# Mutating a helical minibinder against an archaeal PadR regulator

Target, a PadR family transcriptional regulator from a Candidatus Bathyarchaeota archaeon, possibly one domain of it: MAGRKSCAVRLSVFKGKEAKRNRMVFQVLAEKSPQTAWKMFKELKKQKGLTKLDYGVLIDRINDLYESDYLMKVGETKTMPGTETGLYQLTPRAELAVILDKTDLDKFVKTADYHRIFMALEAFQNPKQ

Starting binder, 72 residues: SRMSREAERVVRKLLSVAVRIARAAGGDPSADDRDLINFLLRMAAEIAKQNGIDVSEEELAEEVRRRLRRLQ

This is the structural model for those sequences.
Amino acid sequence: MAGRKSCAVRLSVFKGKEAKRNRMVFQVLAEKSPQTAWKMFKELKKQKGLTKLDYGVLIDRINDLYESDYLMKVGETKTMPGTETGLYQLTPRAELAVILDKTDLDKFVKTADYHRIFMALEAFQNPKQ
Amino acid sequence: SRMSREAERVVRKLLSVAVRIARAAGGDPSADDRDLINFLLRMAAEIAKQNGIDVSEEELAEEVRRRLRRLQ
């Protein structure tokens, strides 16, 4: 049998052609939360490689992440007539996913940074609402 | 050995979270749920390996399945 390649386990939200956009949404909400989609759009358009980002594309990304339990709405506000006005932030699922994605497993076990992982796991199991 | 006990605590926590995700999925986990569970179990196995705890990723996966079958 041909040798099995060792694949690094990677979360579905960070695979494929949308991985970069998903990471950028998580990053912008990790820096400032909660945010409207419009404010997130303006922040993302400032970034190199995202200057051509379409607002409709961002809305689709946000909706997909919301439906997959990576984002939650924590309020509403009005930014434009007829536009989705929800205030979004990361769910504990998304916060755990970001930490796991940043973890180089070989390096992590050598540095024994167990506390950070443990606290993220605690937050996932015991979310505050 | 303090580090071994801390490692064991984190391994148990990783397993506990994987079980909770699997239970919440009701036996039909999404691809996202499966990927998250697999990542947690891979991490637990690596921590166990580095700390001399004799448990493999496959044994952890079987333990998740065992806990799901408990009471059912």

The site has a largely hydrophobic helical face and a neighbouring loop. Binder helix 1 lies along the target's Tyr114, Phe118, Leu121, Phe124 and Gln125. Binder helix 2 runs from the target's Arg93 and its loop residues Val9, Leu11 and Ser12, across Leu100 and Leu105, to Val109.

Every structure and binding effect here is a model's estimate, presumably sensible but never measured. Each round mutates the parent, the best binder so far, and is compared with it.

## The hydrophobic face and its borders

Round 1 mutates alanine 7 to leucine, serine 16 to proline, aspartate 32 to valine and methionine 43 to arginine. Predicted affinity falls sharply, and the model cannot place the binder reliably. In the parent, Met43 rests against the target's Leu100, Leu105 and Phe108, an oily setting for a charged arginine. Proline may also distort helix 1, and the binder gives up the side chains that hydrogen-bond to target Gln125 and Ser12. Any of these could contribute.

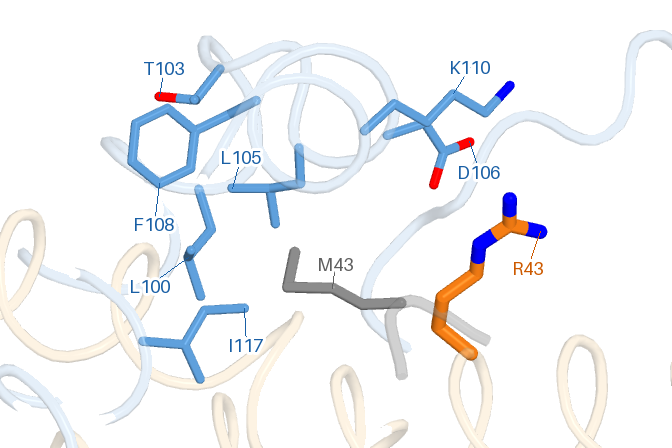
Methionine 43 to arginine near target Leu100, Leu105 and Phe108, with the old side chain gray, the new one orange and target residues blue. These views use one predicted model apiece and draw its polar contacts as dashes; the text counts only contacts that most of the models share.

Round 2 changes only methionine 43 to isoleucine, and the variant scores far below the parent. No dependable complex emerges. Both residues are hydrophobic, but isoleucine is shorter and branches next to the backbone, so in this parent it may fit the target's Leu100, Leu105 and Phe108 less well than flexible methionine.

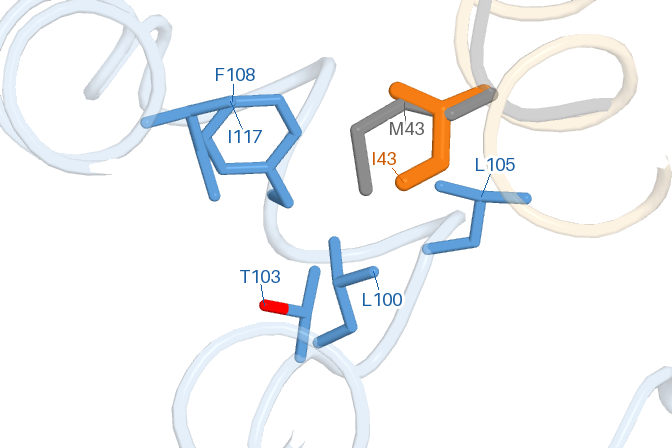
Methionine 43 to isoleucine, overlaid on the parent's pose beside target Leu100, Leu105 and Phe108.

Round 3 combines glutamate 6 to isoleucine, alanine 31 to lysine and aspartate 33 to serine. The predicted effect is strongly negative, leaving the binder's position uncertain. In the parent, Glu6 leans on target Tyr114, Ala31 grazes target Ser12, and Asp33 forms a salt bridge with target Arg93. Losing that charge pair is a plausible cause, though this round cannot separate the mutations.

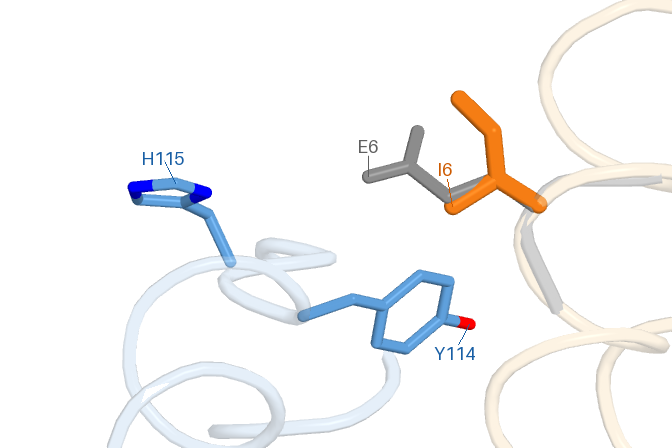
Glutamate 6 to isoleucine, superimposed on the parent's pose near target Tyr114 and His115.

## Helix 2 between Arg93 and the target loop

Round 4 takes aspartate 33 to serine alone. Predicted binding is much weaker, again without a trustworthy pose. Serine is short and neutral and cannot replace the carboxylate facing target Arg93. The salt bridge therefore seems important, and its loss could be enough to explain round 3.

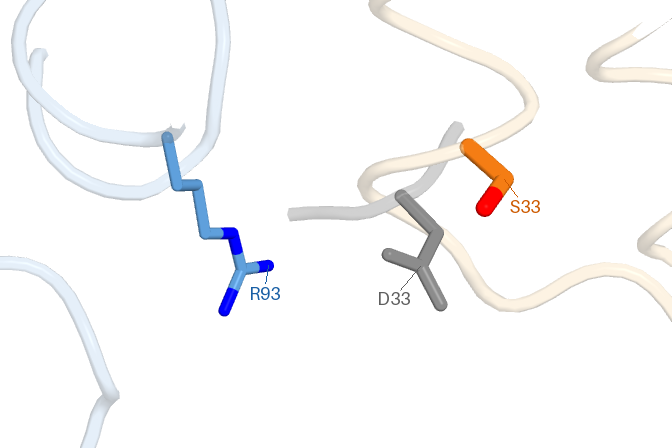
Aspartate 33 to serine beside target Arg93.

In round 5, leucine 36 to alanine greatly decreases predicted affinity. The parent's Leu36 sits against Leu11 in the target loop. The variant has no reliable placement to inspect, but trimming leucine to a methyl group probably leaves a hydrophobic gap.

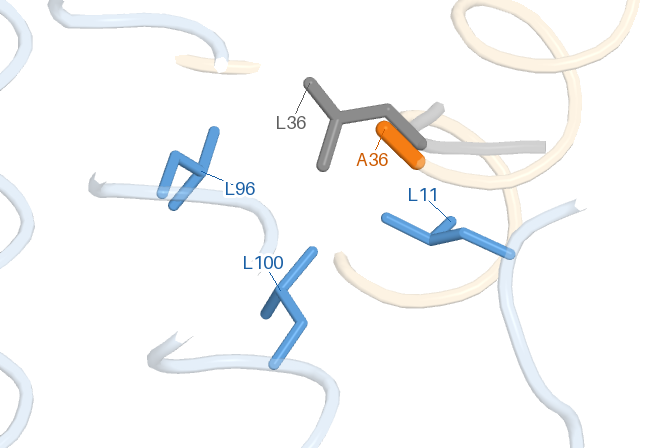
Leucine 36 to alanine near target Leu11, Leu96 and Leu100.

Round 6 brings alanine 7 to tyrosine, arginine 20 to proline, leucine 36 to histidine and glutamate 46 to isoleucine. It scores far below the parent, with the docking unresolved. Histidine is a polar substitute for the leucine against target Leu11, and proline may disturb helix 1 where Arg20 hydrogen-bonds to the backbone of target Gln125. Any benefit from removing the binder's Glu46 charge near target Asp106 is hidden.

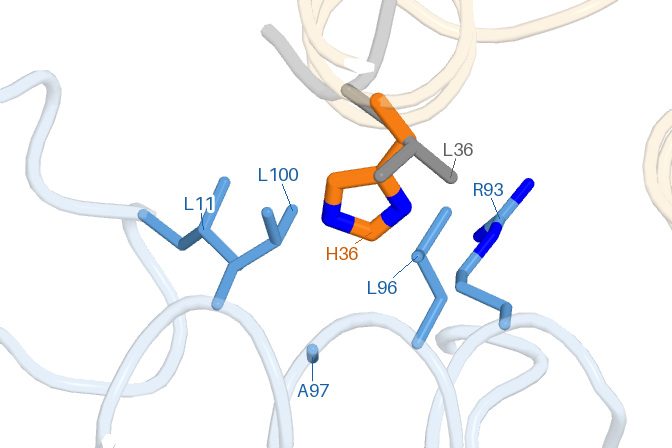
Leucine 36 to histidine among target Leu11, Arg93, Leu96 and Leu100.

Round 7 mutates alanine 7 to valine, leucine 14 to alanine, aspartate 35 to asparagine and leucine 36 to glutamate. Predicted affinity drops steeply, and no convincing arrangement is found. Glutamate would put a charge against target Leu11, while alanine shortens the side chain touching target Leu121. The parent's Asp35 hydrogen-bonds to target Ser12 and pairs with target Lys15; asparagine could keep hydrogen bonds but not the salt bridge.

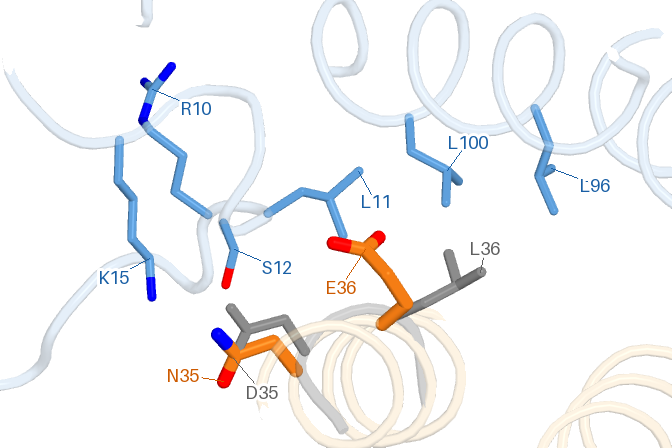
Leucine 36 to glutamate and aspartate 35 to asparagine, laid over the parent's pose near target Leu11, Ser12 and Lys15.

## Side chains across both binding helices

For round 8, the mutations are alanine 7 to valine, arginine 9 to leucine, valine 17 to tyrosine and phenylalanine 39 to tyrosine. The predicted effect is large and negative, and the pose is undetermined. The parent's Phe39 nestles among the target's Val9, Leu11 and Leu100, where an added hydroxyl may lack a partner. A tyrosine replacing Val17 could also crowd target Leu121 and Phe124.

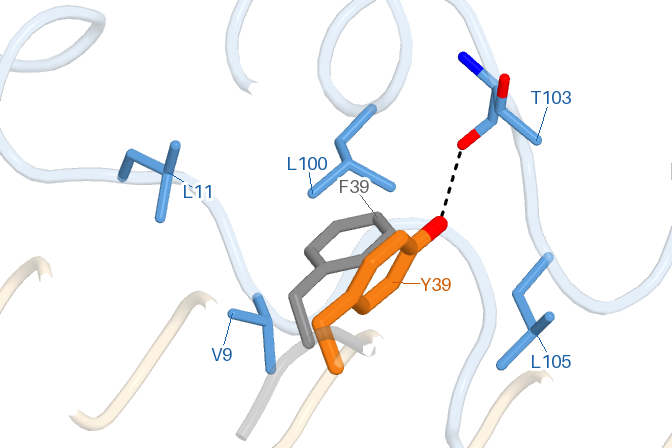
Phenylalanine 39 to tyrosine near target Val9, Leu11 and Leu100.

Round 9 tries leucine 14 to tyrosine, glutamate 46 to glutamine and isoleucine 47 to valine. Predicted binding is far weaker, with no firm placement. Tyrosine may be too bulky or polar where the parent's Leu14 meets target Leu121, and valine offers less surface to target Val109 and Tyr114. Neutralizing the binder's Glu46 near target Asp106 does not rescue the combination.

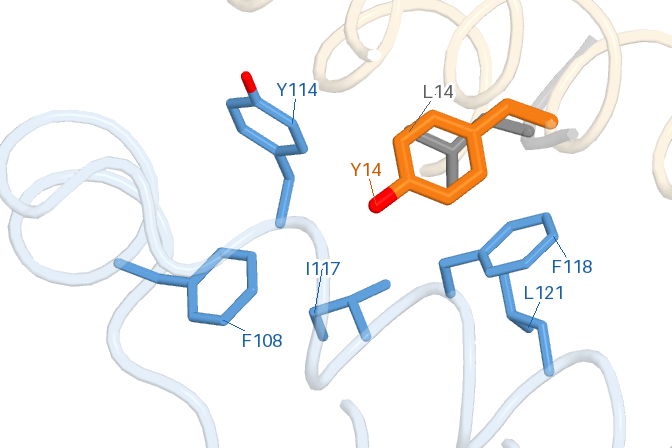
Leucine 14 to tyrosine beside target Ile117, Phe118 and Leu121.

With arginine 9 to tyrosine, isoleucine 21 to leucine and aspartate 32 to asparagine, round 10 scores far below the parent. In the parent these positions meet target Phe118, Phe124 and Ser12, respectively. The last two substitutions look mild, yet one reshapes a hydrophobic side chain and the other removes a charge. Without a credible pose, the contacts do not identify a cause.

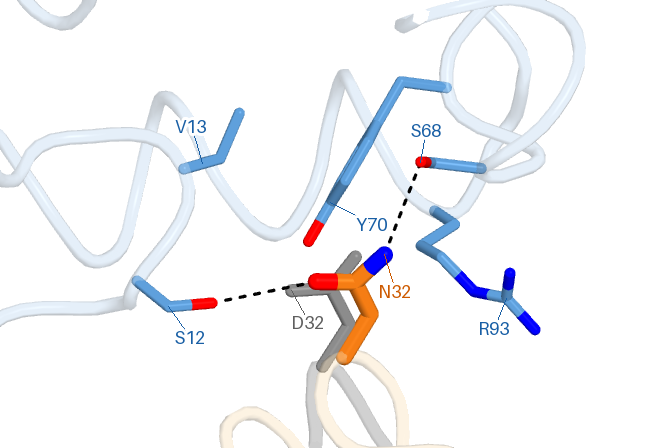
Aspartate 32 to asparagine near target Ser12, Ser68, Tyr70 and Arg93.

Round 11 changes arginine 9 to histidine, aspartate 35 to threonine and glutamine 50 to valine. Predicted affinity decreases markedly, and the complex is again ill defined. Threonine may be unable to reproduce the hydrogen bonds from Asp35 to both the backbone and side chain of target Ser12. The other mutations alter residues resting on target Phe118 and Val109, so the cause stays open.

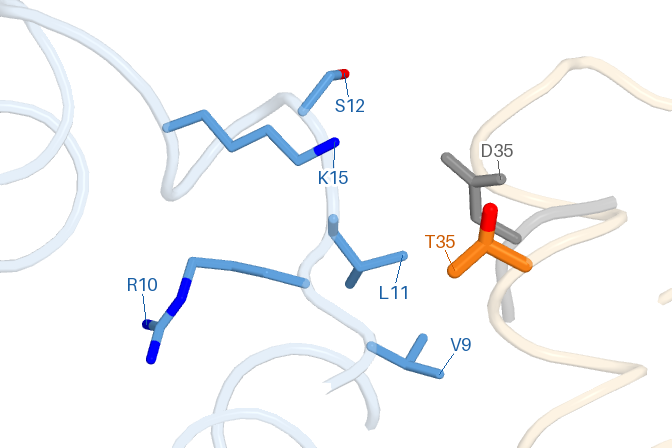
Aspartate 35 to threonine beside target Leu11, Ser12 and Lys15.

Round 12 combines glutamate 6 to methionine, arginine 20 to histidine, aspartate 32 to glutamate and methionine 43 to isoleucine. Predicted affinity rises sharply, and this variant becomes the parent. The longer Glu32 trades the hydrogen bond to target Ser12 for contact with target Ser68 and a hydrogen bond to target Tyr70. Met6 extends from target Tyr114 onto His115 and Phe118. His20 still touches target Gln125 but loses the backbone hydrogen bond. Elsewhere, binder Leu36 gains contact with target Arg93, and binder Asp35 loses its salt bridge to target Lys15.

Ile43 keeps target Leu100 and Leu105 but not Phe108. This mutation was very unfavorable alone in round 2, so its effect apparently depends on the accompanying changes. No single mutation can be credited with the gain.

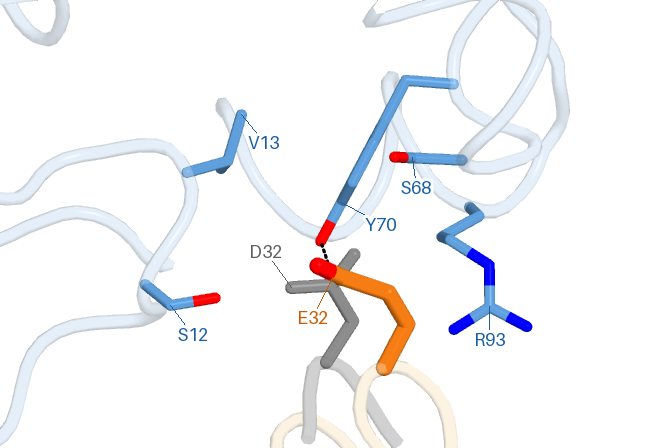
Aspartate 32 to glutamate among target Ser12, Ser68, Tyr70 and Arg93.

## Around Tyr114 and Leu121

Round 13 returns methionine 6 to glutamate and adds arginine 42 to glutamate and glutamate 57 to valine. It scores above the parent and replaces it. Glu6 retains only target Tyr114, which suggests that methionine's wider reach is dispensable. Glu42 keeps target Val9 but leaves Leu105, and position 57, in helix 3, has no steady target contact before or after. Binder Ile43 picks up target Phe108 and binder Glu46 touches target Asp106, while binder Asn51 loses its hydrogen bond to target Tyr114. These shifts do not clearly explain the gain.

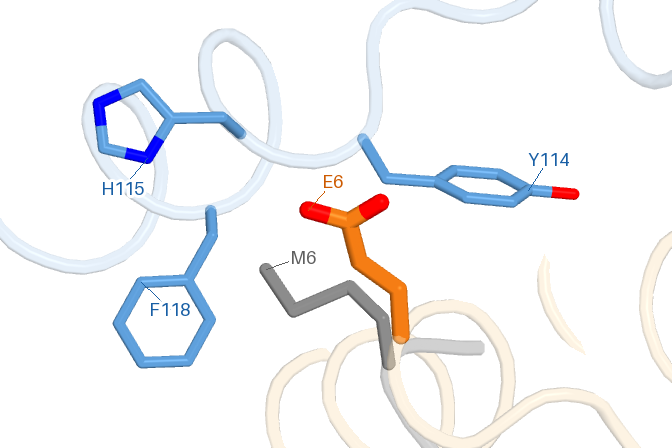
Methionine 6 to glutamate near target Tyr114, His115 and Phe118.

Round 14 makes one mutation, leucine 14 to methionine, and predicted binding is stronger. The variant is the new parent. Leucine contacted target Leu121, whereas methionine reaches target Leu100 as well. A long, unbranched hydrophobic chain probably fills this space better, consistent with the poor combinations containing alanine or tyrosine here. The gain comes even though the new contacts of binder Ile43 and Glu46 disappear and binder Glu6 eases away from target Tyr114.

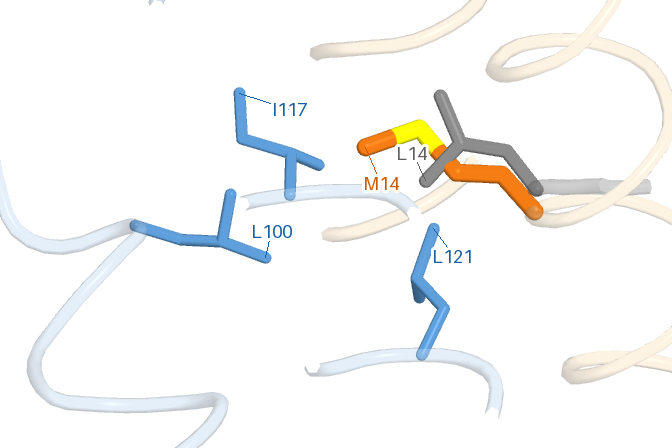
Leucine 14 to methionine beside target Leu100, Ile117 and Leu121.

## From the target loop to Phe124

Round 15 mutates alanine 7 to isoleucine, serine 16 to alanine, aspartate 35 to isoleucine and glutamate 42 to tyrosine. Predicted affinity falls a long way, and the binder has no secure pose. The new side chains at 16 and 35 cannot hydrogen-bond to target Gln125 and Ser12. Isoleucine may also crowd target Tyr114, against which the parent's small Ala7 sits. Every enlargement of Ala7 has scored poorly, though always alongside other mutations.

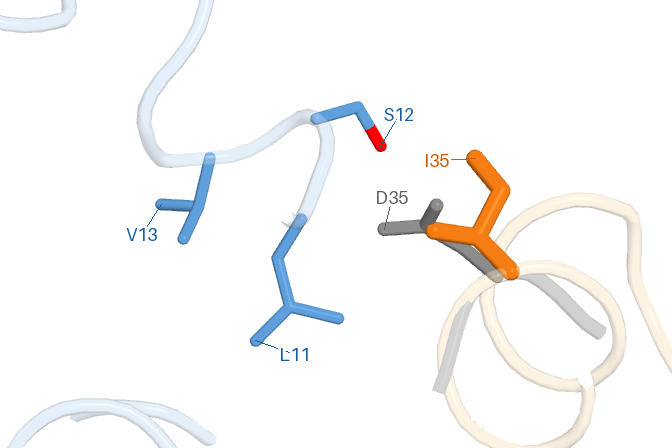
Aspartate 35 to isoleucine, set onto the parent's pose by target Leu11, Ser12 and Val13.

In round 16, glutamate 6 to leucine, valine 17 to leucine and leucine 40 to isoleucine have a strongly negative predicted effect. The model cannot settle on a complex. The parent's Val17 fits against the target's Leu121, Phe124 and Gln125, and leucine, like tyrosine earlier, may be too large. Binder Leu40 only brushes target Leu96, Leu100 and Leu121, but changing its branching could upset packing between the binder's helices.

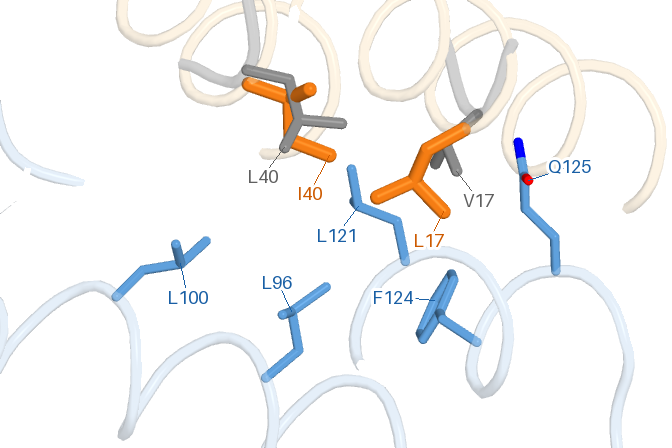
Valine 17 to leucine and leucine 40 to isoleucine near target Leu96, Leu100, Leu121 and Phe124.

## The rim at Val9 and Phe118

Round 17 introduces glutamate 6 to alanine, arginine 9 to lysine and glutamate 42 to leucine. Predicted affinity is essentially unchanged, so the parent stays. Ala6 still skims target Tyr114, Lys9 keeps target Phe118, and Leu42 keeps target Val9, suggesting tolerant positions. Binder Glu32 regains a hydrogen bond to target Tyr70 and binder Ile43 touches target Phe108, while binder Leu36 leaves target Arg93.

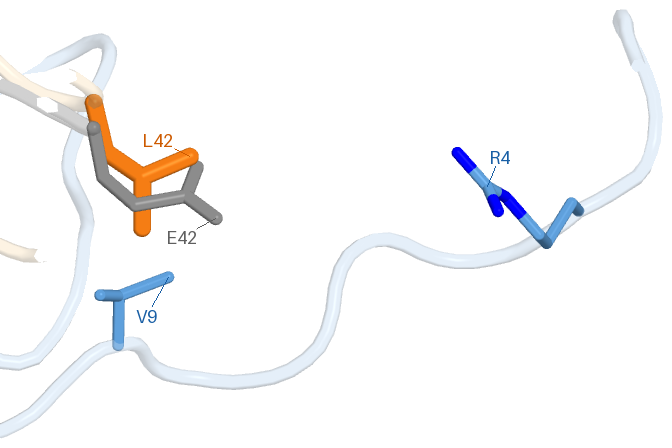
Glutamate 42 to leucine beside target Arg4 and Val9.

Round 18, with glutamate 6 to methionine, histidine 20 to serine and glutamate 42 to alanine, scores level with the parent and is not kept. Met6 again spreads over target Tyr114, His115 and Phe118. Ser20 hydrogen-bonds to target Gln125, and even Ala42 reaches target Val9. Binder Glu32 and Leu36 lose their contacts with target Ser68 and Arg93, respectively. The changes may cancel, or each may matter little.

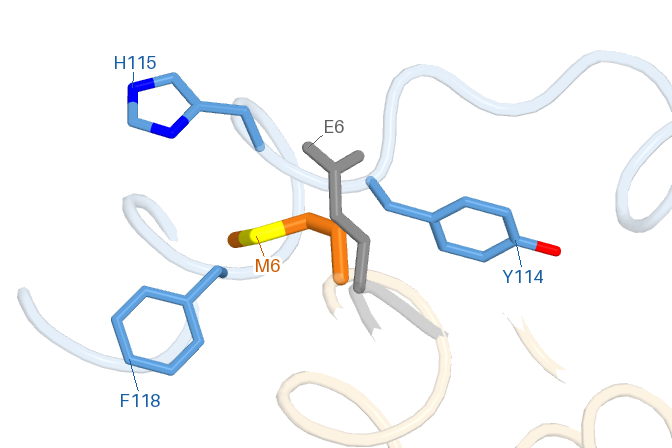
Glutamate 6 to methionine against target Tyr114, His115 and Phe118.

Round 19 reverses a charge with arginine 9 to glutamate, and the predicted effect is neutral. The parent is retained. Arginine lies against target Phe118, while glutamate hardly reaches it. This contact seems to contribute little, which points toward the accompanying mutations as the likelier trouble in rounds 8, 10 and 11.

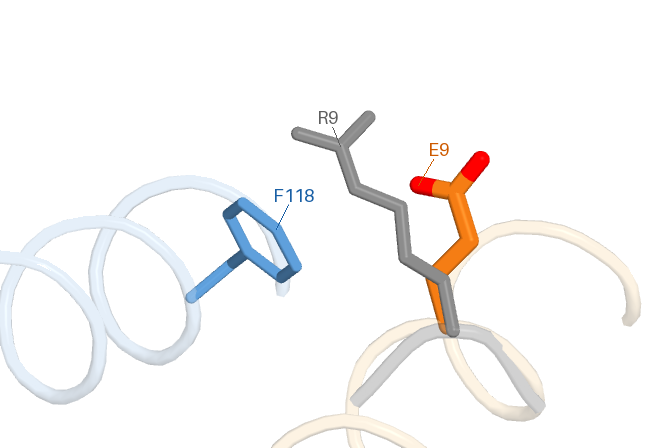
Arginine 9 to glutamate next to target Phe118.

## What the target asks of a binder

The best design comes from round 14: SRMSREAERVVRKMLSVAVHIARAAGGDPSAEDRDLINFLLEIAAEIAKQNGIDVSVEELAEEVRRRLRRLQ

It carries Met14, His20, Glu32, Glu42, Ile43 and Val57, scores far above the starting binder, and has a confidently modelled interface.

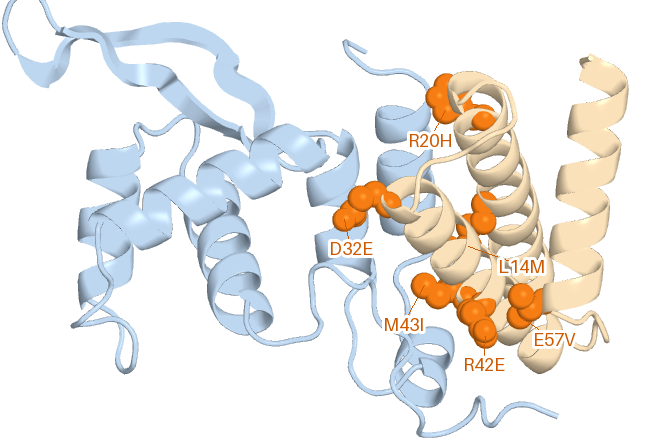
The final complex, with the target pale blue, the binder pale orange and side chains that differ from the start as orange spheres.

The predictions favor a closely fitted hydrophobic center with acidic anchors beside it. Single mutations give the clearest support to binder Asp33 opposite target Arg93, binder Leu36 against target Leu11, and binder Met14 spanning target Leu100 and Leu121. Binder position 43 appears to need a hydrophobic side chain over target Leu100 and Leu105, with isoleucine suitable only in some sequence contexts.

Less direct evidence favors keeping the binder's small Ala7 against target Tyr114, Val17 against target Leu121 and Phe124, Phe39 among target Val9, Leu11 and Leu100, and Asp35 hydrogen-bonded to target Ser12. Binder Glu32, reaching target Ser68, belongs to the combination with the large predicted gain. Binder Val10, Lys13 and Ile47 also line the interface but were never tested individually, and the salt bridge from Lys13 to target Glu122 persists.

Binder positions 6, 9, 20 and 42 accept several kinds of side chain, and extra contact there brings no clear predicted reward. The predictions argue against shrinking Leu36 or replacing Asp33 with a short neutral residue. More tentatively, they disfavor charge in the hydrophobic center, added bulk at positions 7 and 17, and proline within helix 1.